# Fitting a minibinder to an SMI1/KNR4 family protein

The binder covers a broad surface of an SMI1/KNR4 family protein from Exiguobacterium, spanning its N-terminal loop, an acidic face and its largely hydrophobic C-terminal helices. All structures here are modeled, so every effect on binding is a prediction, not a measurement.

Target: MIVWMDEIDQENKLPNLTEEILREVESRLGVKLPESYIHLLQTQNGGFIEQRELSVILNGLDDTVVIDSIMGVSLQEGLVESKILLKEWGVEDERLIAFTGDGHYFLMFDYRDGVMPKIALLDTTAEKIDVLFESFNQFNEALSVIETDSFVGINEGETLLDYAQNLLYSEVTSEKTFGANIWLNSLDVLDVRELVIELLTWMDG

Starting binder: MRYRFSKLEIEILRELREWIKETFGGEKPSFDEVQRGFLRRLRREEGLSKRYWRKRRALRRVMRFLRRLKR

Co-folded model of the target and the binder:
Amino acid sequence: MIVWMDEIDQENKLPNLTEEILREVESRLGVKLPESYIHLLQTQNGGFIEQRELSVILNGLDDTVVIDSIMGVSLQEGLVESKILLKEWGVEDERLIAFTGDGHYFLMFDYRDGVMPKIALLDTTAEKIDVLFESFNQFNEALSVIETDSFVGINEGETLLDYAQNLLYSEVTSEKTFGANIWLNSLDVLDVRELVIELLTWMDG
Amino acid sequence: MRYRFSKLEIEILRELREWIKETFGGEKPSFDEVQRGFLRRLRREEGLSKRYWRKRRALRRVMRFLRRLKR
Repeated sequence: MIVWMDEIDQENKLPNLTEEILREVESRLGVKLPESYIHLLQTQNGGFIEQRELSVILNGLDDTVVIDSIMGVSLQEGLVESKILLKEWGVEDERLIAFTGDGHYFLMFDYRDGVMPKIALLDTTAEKIDVLFESFNQFNEALSVIETDSFVGINEGETLLDYAQNLLYSEVTSEKTFGANIWLNSLDVLDVRELVIELLTWMDG
Repeated sequence: MRYRFSKLEIEILRELREWIKETFGGEKPSFDEVQRGFLRRLRREEGLSKRYWRKRRALRRVMRFLRRLKR
């Protein structure tokens, strides 16, 4: 289920949704927006959510879509920007209205089959659109909480390469993968090792 | 899963370093503050272009990498 991020993320939310703005936006888009989506927006008009994941099967392969924001409704921003957004990826069907995405995948209200929208996914790499849900509520119910990684972080005094080497000897596949990722990026000419260490110094967890 | 950072992800790492120093001075922001603040910068500079979305995705991957190391 969608949960709005804490109040400290105020810049990406839009002004409170009024009946007048809703009707004007619906008129401009030529649709009636789902009540479950409108209800969600009455708590907060778009912005960041606590990260969720959606499991999908695309072309016979399992994948995961990360959902970290929901577009809101206003005269200038949010759903009204969908046409320009989707055109960037060659989608010009105005019956499709993007409401979230991560640049690889976009989720869209899909009005191609009637006045009550289904939920479709645009795969920008495959350039393919698949209908995934019969309603926004069904989409919302399909979202799961992302499990926190259980990795033990780098210890004080431990070098990044030593940390990575220890991960490479792990019997746990995810740890081996992370170790390989660190090792390969640290061997690059681009000083990635120094850059990563510096960034960790500047930020608190 | 790709093991190496893309050119864009490396660009994001460099941009984060400079932006954090300029934006926060001596204060240490949380990972969430950095990610959200940098996204606001990207939205302002790029709009909802392909480049914005590619950088947004790169940022999410970079921040996940850094969070794992910190823990």

Every substitution is in the binder, and each trial is compared with the parent sequence, the best design so far.

## The target's N-terminal loop and the binder's ends

What does leucine in place of both Arg36 and Arg71 do? The pair is predicted to be damaging and is dropped. Leu36 stays against target Asp9 and Phe48 but loses arginine's salt bridge to Asp9 and its reach to Met5. Leu71 gives up a faint contact around target Gly153.

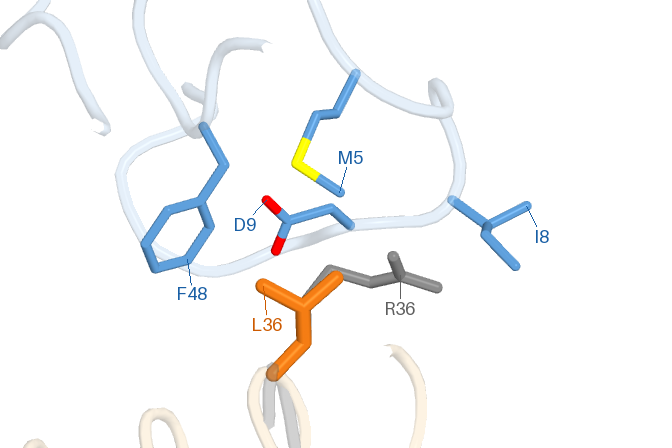
Leucine in place of Arg36 near target Met5, Asp9 and Phe48, with the old side chain gray, the new one orange and target residues blue. Only one of the repeated predictions is pictured each time, with dashes for its possible hydrogen bonds; the discussion ignores those that don't recur across predictions.

How about aspartate in place of Arg4, with arginine in place of Gln35? This is predicted to be harmless, and the parent sequence stays. Position 4 exchanges a salt bridge with target Asp188 for a like-charge encounter, while Arg35 pairs with target Asp68. The effects may cancel.

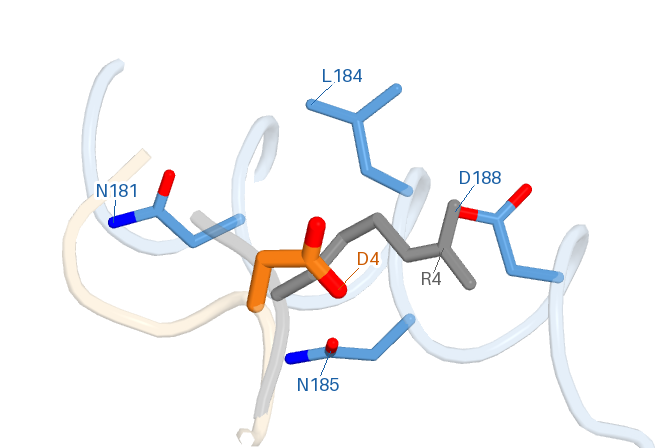
Aspartate in place of Arg4 near target Asn185 and Asp188.

What follows from asparagine in place of Asp32 and valine in place of Arg36? The combination is predicted to be advantageous and becomes the parent sequence. Asp32 had no lasting contact, whereas neutral Asn32 meets target Met5 and Ile8 and hydrogen bonds to Glu7. Val36 trades the Asp9 salt bridge for contact with target Ile8 and Asn12, keeping Phe48. Shedding a negative charge beside this acidic loop may help, though neither substitution is tested alone.

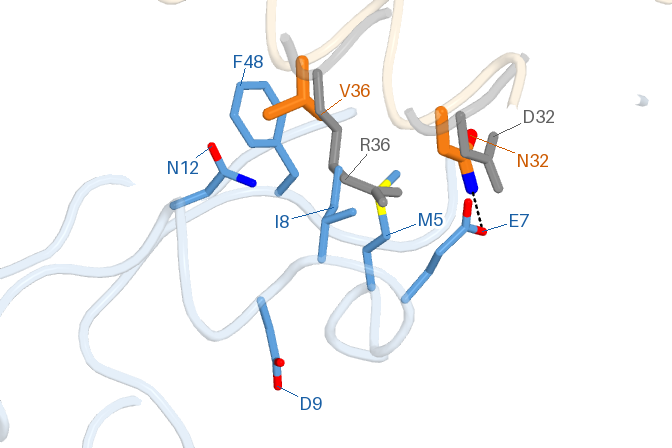
Valine in place of Arg36 and asparagine in place of Asp32, near target Glu7, Ile8, Asn12 and Phe48.

## The acidic face and the binder's third helix

What happens with glycine in place of Leu48 and phenylalanine in place of Met63? This trial scores below the parent sequence and is set aside. Phe63 makes fuller contact with target Met203, but glycine has no side chain to rest against target Glu81 and may loosen the binder's loop.

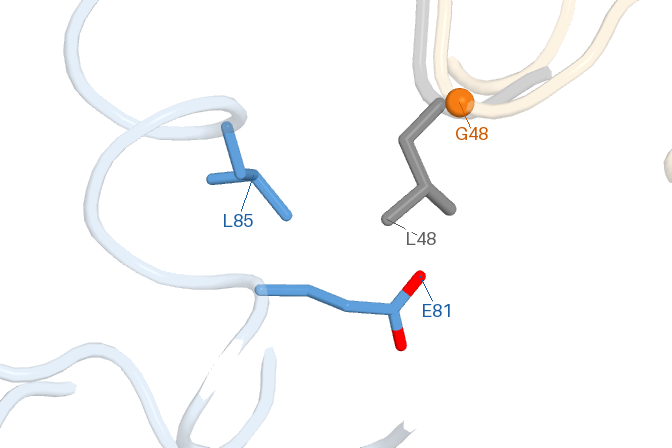
Glycine in place of Leu48 near target Glu81 and Leu85.

And alanine in place of Phe5, with threonine in place of Arg56? The variant is expected to be a much weaker binder and is discarded, with no reliable placement on the target. In the parent sequence, Phe5 lies against target Val192 and Val196 region of the C-terminal helix, and Arg56 bonds with target Asp68 and Ser69. The shorter replacements probably cannot do the same jobs.

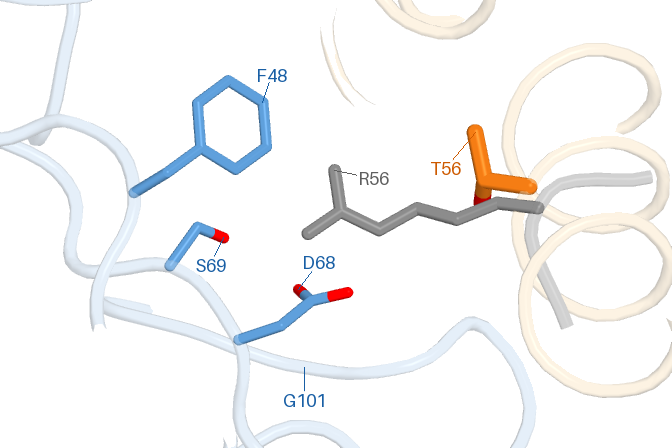
Threonine in place of Arg56 near target Asp68 and Ser69.

What comes of leucine in place of Arg14, isoleucine in place of Val36 and histidine in place of Arg68? Together they are predicted to be very harmful and are not kept. Leu14 still touches target Leu195 but cannot pair with Asp191, and Ile36 loses target Asn12. His68 forfeits arginine's salt bridge to target Asp149 and its contacts with Phe151 and Phe178.

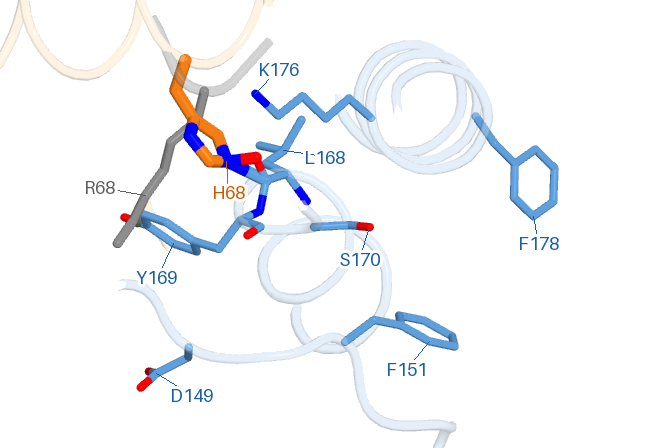
Histidine in place of Arg68 near target Asp149, Phe151 and Phe178.

How does the binder fare with glutamate in place of Lys21, tyrosine in place of Trp53 and alanine in place of Leu69? It is a better predicted binder and becomes the parent sequence. Glu21 settles against target Trp202, which lysine only grazed. Tyr53 gives up target Met71 and Gly101 but adds Trp89, keeping Leu85 and Phe106. Ala69 retains its backbone hydrogen bond to target Ile154 and contact with Leu200, while leaving Leu160, Tyr163 and Phe178. With so much packing lost, the contacts do not clearly explain the gain.

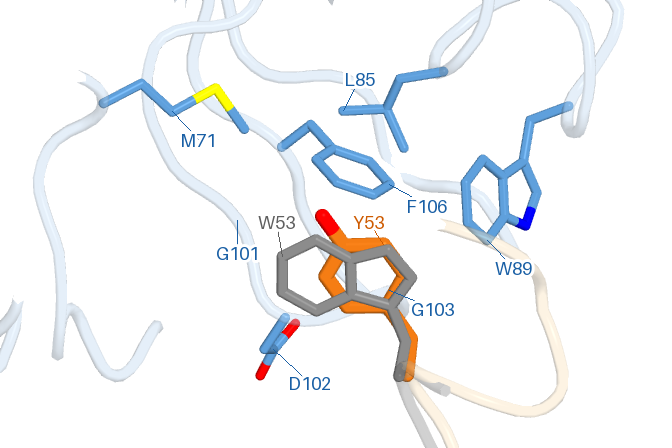
Tyrosine in place of Trp53 among target Met71, Leu85, Trp89 and Phe106.

## Around target Phe48 and the C-terminal tail

What is the effect of valine in place of Pro29 and phenylalanine in place of Arg60? The pair scores far below the parent sequence, which stands. Val29 adds a backbone hydrogen bond to target Trp202. Phe60 shifts from target Gln51 and Val66 to Phe48 and Asp68, losing the Asp102 salt bridge. An uncharged ring may suit this acidic patch poorly.

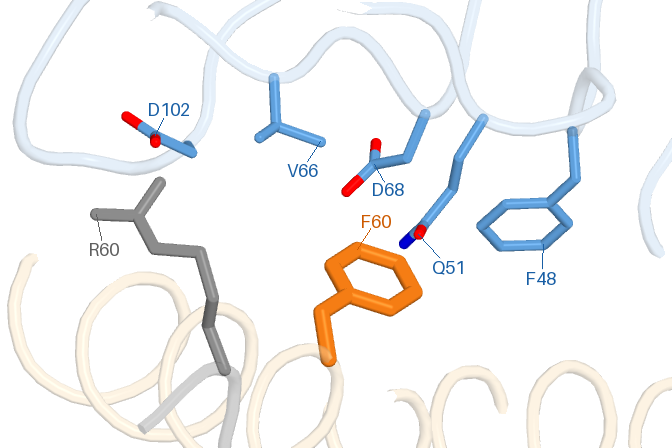
Phenylalanine in place of Arg60 near target Phe48, Asp68 and Asp102.

What if phenylalanine in place of Arg60 comes with alanine in place of Asn32 and arginine in place of Val36? The set is predicted to be severely damaging and is dropped; its position on the target is uncertain. Ala32 cannot reproduce asparagine's side-chain hydrogen bonding at target Asp6, Arg36 replaces a compact contact with target Ile8 and Asn12, and Phe60 again cannot pair with target Asp102.

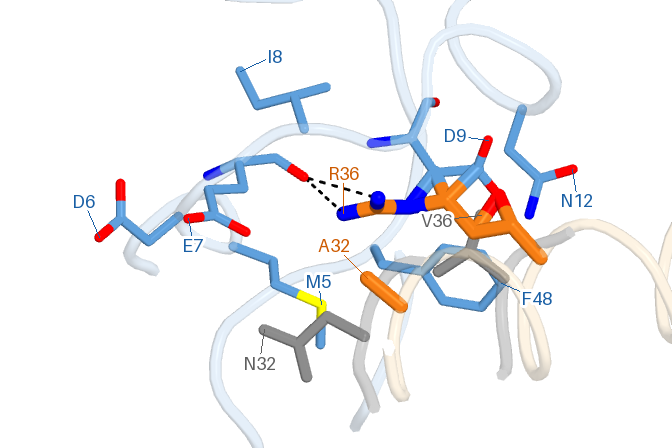
Arginine in place of Val36 and alanine in place of Asn32, near target Asp6, Ile8, Asn12 and Phe48.

Where do valine in place of Ile20 and tyrosine in place of Arg68 lead? They are predicted to be tolerated, leaving the parent sequence unchanged. Val20 moves from target Trp202 and Met203 to Leu199. Tyr68 loses the Asp149 salt bridge but touches target Val152 and hydrogen bonds to its backbone. Unlike histidine, it finds a new partner, which may compensate.

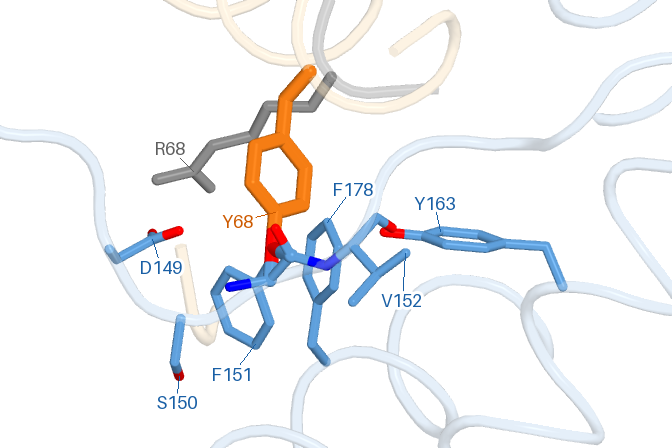
Tyrosine in place of Arg68 near target Asp149, Phe151 and Val152.

What about leucine in place of Phe31 and tyrosine in place of Arg43? This is a far poorer predicted binder, with no trustworthy docked structure, and is discarded. Phe31 normally lies along the target's tail from Met203 to Gly205, while Arg43 forms salt bridges with target Glu77 and Glu81. Losing either the broad ring or the charge could be responsible.

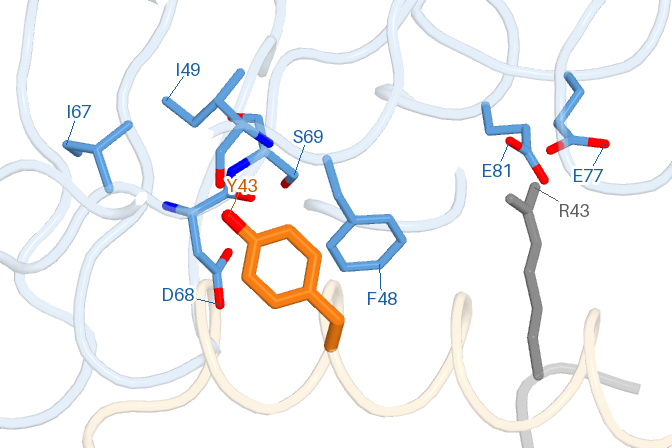
Tyrosine in place of Arg43 near target Glu77 and Glu81, with the variant laid onto the parent sequence's pose.

## Around target Phe178 and the flanking loops

What results from alanine in place of Val36, arginine in place of Lys50 and tyrosine in place of Phe65? The variant is expected to be a weaker binder and is not kept. Arg50 preserves lysine's contacts with target Glu88 and Trp89, but Ala36 no longer reaches target Asn12. Tyr65 keeps target Val196 while losing Phe178 and Ile182, perhaps because its hydroxyl sits poorly among hydrophobic groups.

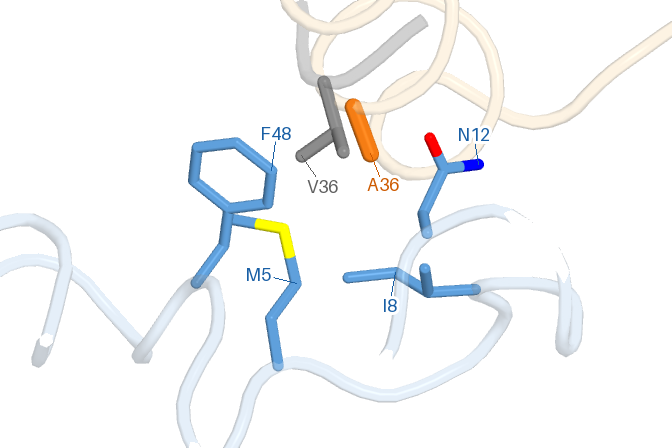
Alanine in place of Val36 near target Ile8, Asn12 and Phe48.

How do histidine in place of Tyr3 and phenylalanine in place of Leu48 compare? They score far below the parent sequence and are dropped. His3 leaves target Asn181 for Phe178, and its backbone no longer bonds to Asn185. Phe48 of the binder keeps target Glu81 and adds Leu85. These modest shifts do not readily explain so large a drop.

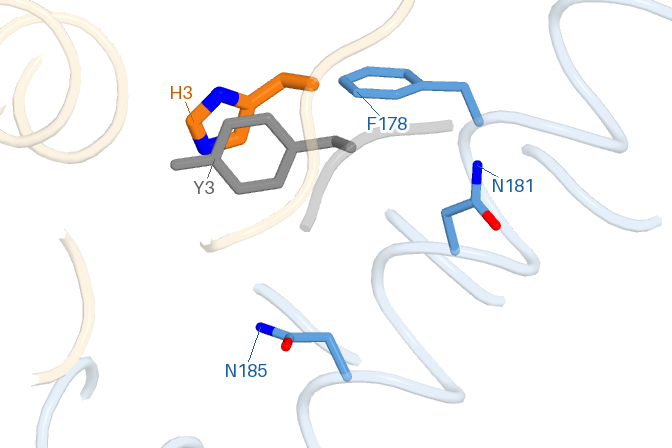
Histidine in place of Tyr3 near target Phe178, Asn181 and Asn185.

What happens with isoleucine in place of Arg56, tyrosine in place of Arg60 and glutamine in place of Arg71? The trio is predicted to be very harmful and is set aside, with no dependable binding arrangement. Ile56 and Tyr60 cannot supply the salt bridges to target Asp68 and Asp102. That loss probably matters more than replacing Arg71, which only rests against target Gly153.

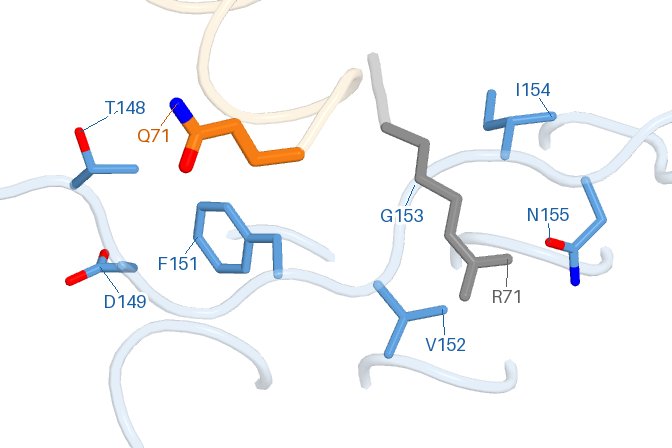
Glutamine in place of Arg71 near target Val152, Gly153 and Ile154.

What do asparagine in place of Glu33 and histidine in place of Arg71 bring? The variant scores level with the parent sequence, which is retained. Asn33 turns a like-charge encounter with target Asp9 into hydrogen bonds with Asp9 and Asn12. His71 lets go of target Gly153, and binder Tyr3 loses target Asn181 and Asn185, possibly offsetting the gain.

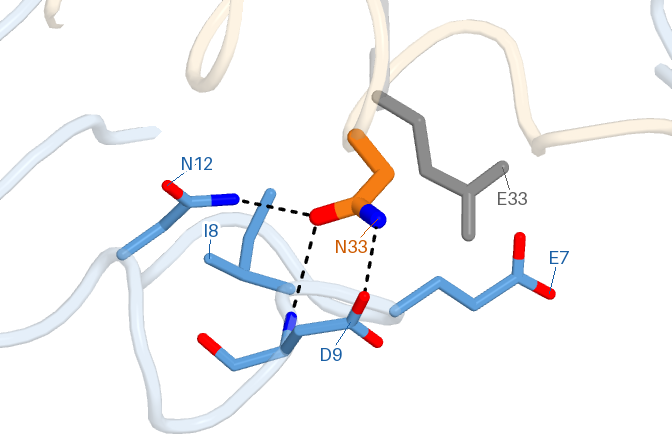
Asparagine in place of Glu33 near target Asp9 and Asn12.

## The whole interface

The best predicted binder carries Glu21, Asn32, Val36, Tyr53 and Ala69, and its modeled interface is confident.

Final binder: MRYRFSKLEIEILRELREWIEETFGGEKPSFNEVQVGFLRRLRREEGLSKRYYRKRRALRRVMRFLRRAKR

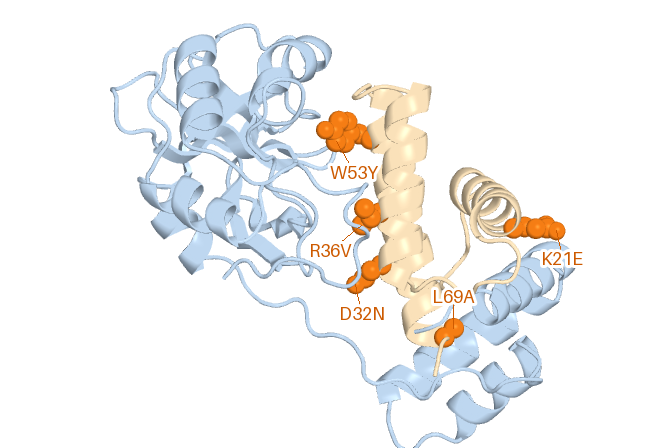
The final complex, with the target pale blue, the binder pale orange and side chains that differ from the start as orange spheres.

Because substitutions come in groups, lessons about single positions are inferences. On the acidic face, the predictions favor arginine at binder positions 43, 56 and 60, facing target Glu77 and Glu81, Asp68, and Asp102 respectively. Every trial that puts an uncharged residue at one of these positions scores far lower.

Along the target's C-terminal helices and tail, they favor hydrophobic rings: binder Phe5 against Val192 and Val196, Phe65 against Phe178 and Ile182, and Phe31 against Met203. Binder Tyr3, Leu48 and Tyr53 are also worth keeping.

At the target's N-terminal loop, they favor a neutral hydrogen-bonding residue at binder position 32 and valine at 36, the only residue tried there that reaches target Asn12. Binder positions 68 and 71 allow some variation, and alanine suffices at 69. Above all, the predictions argue against trading the central salt bridges for hydrophobic bulk.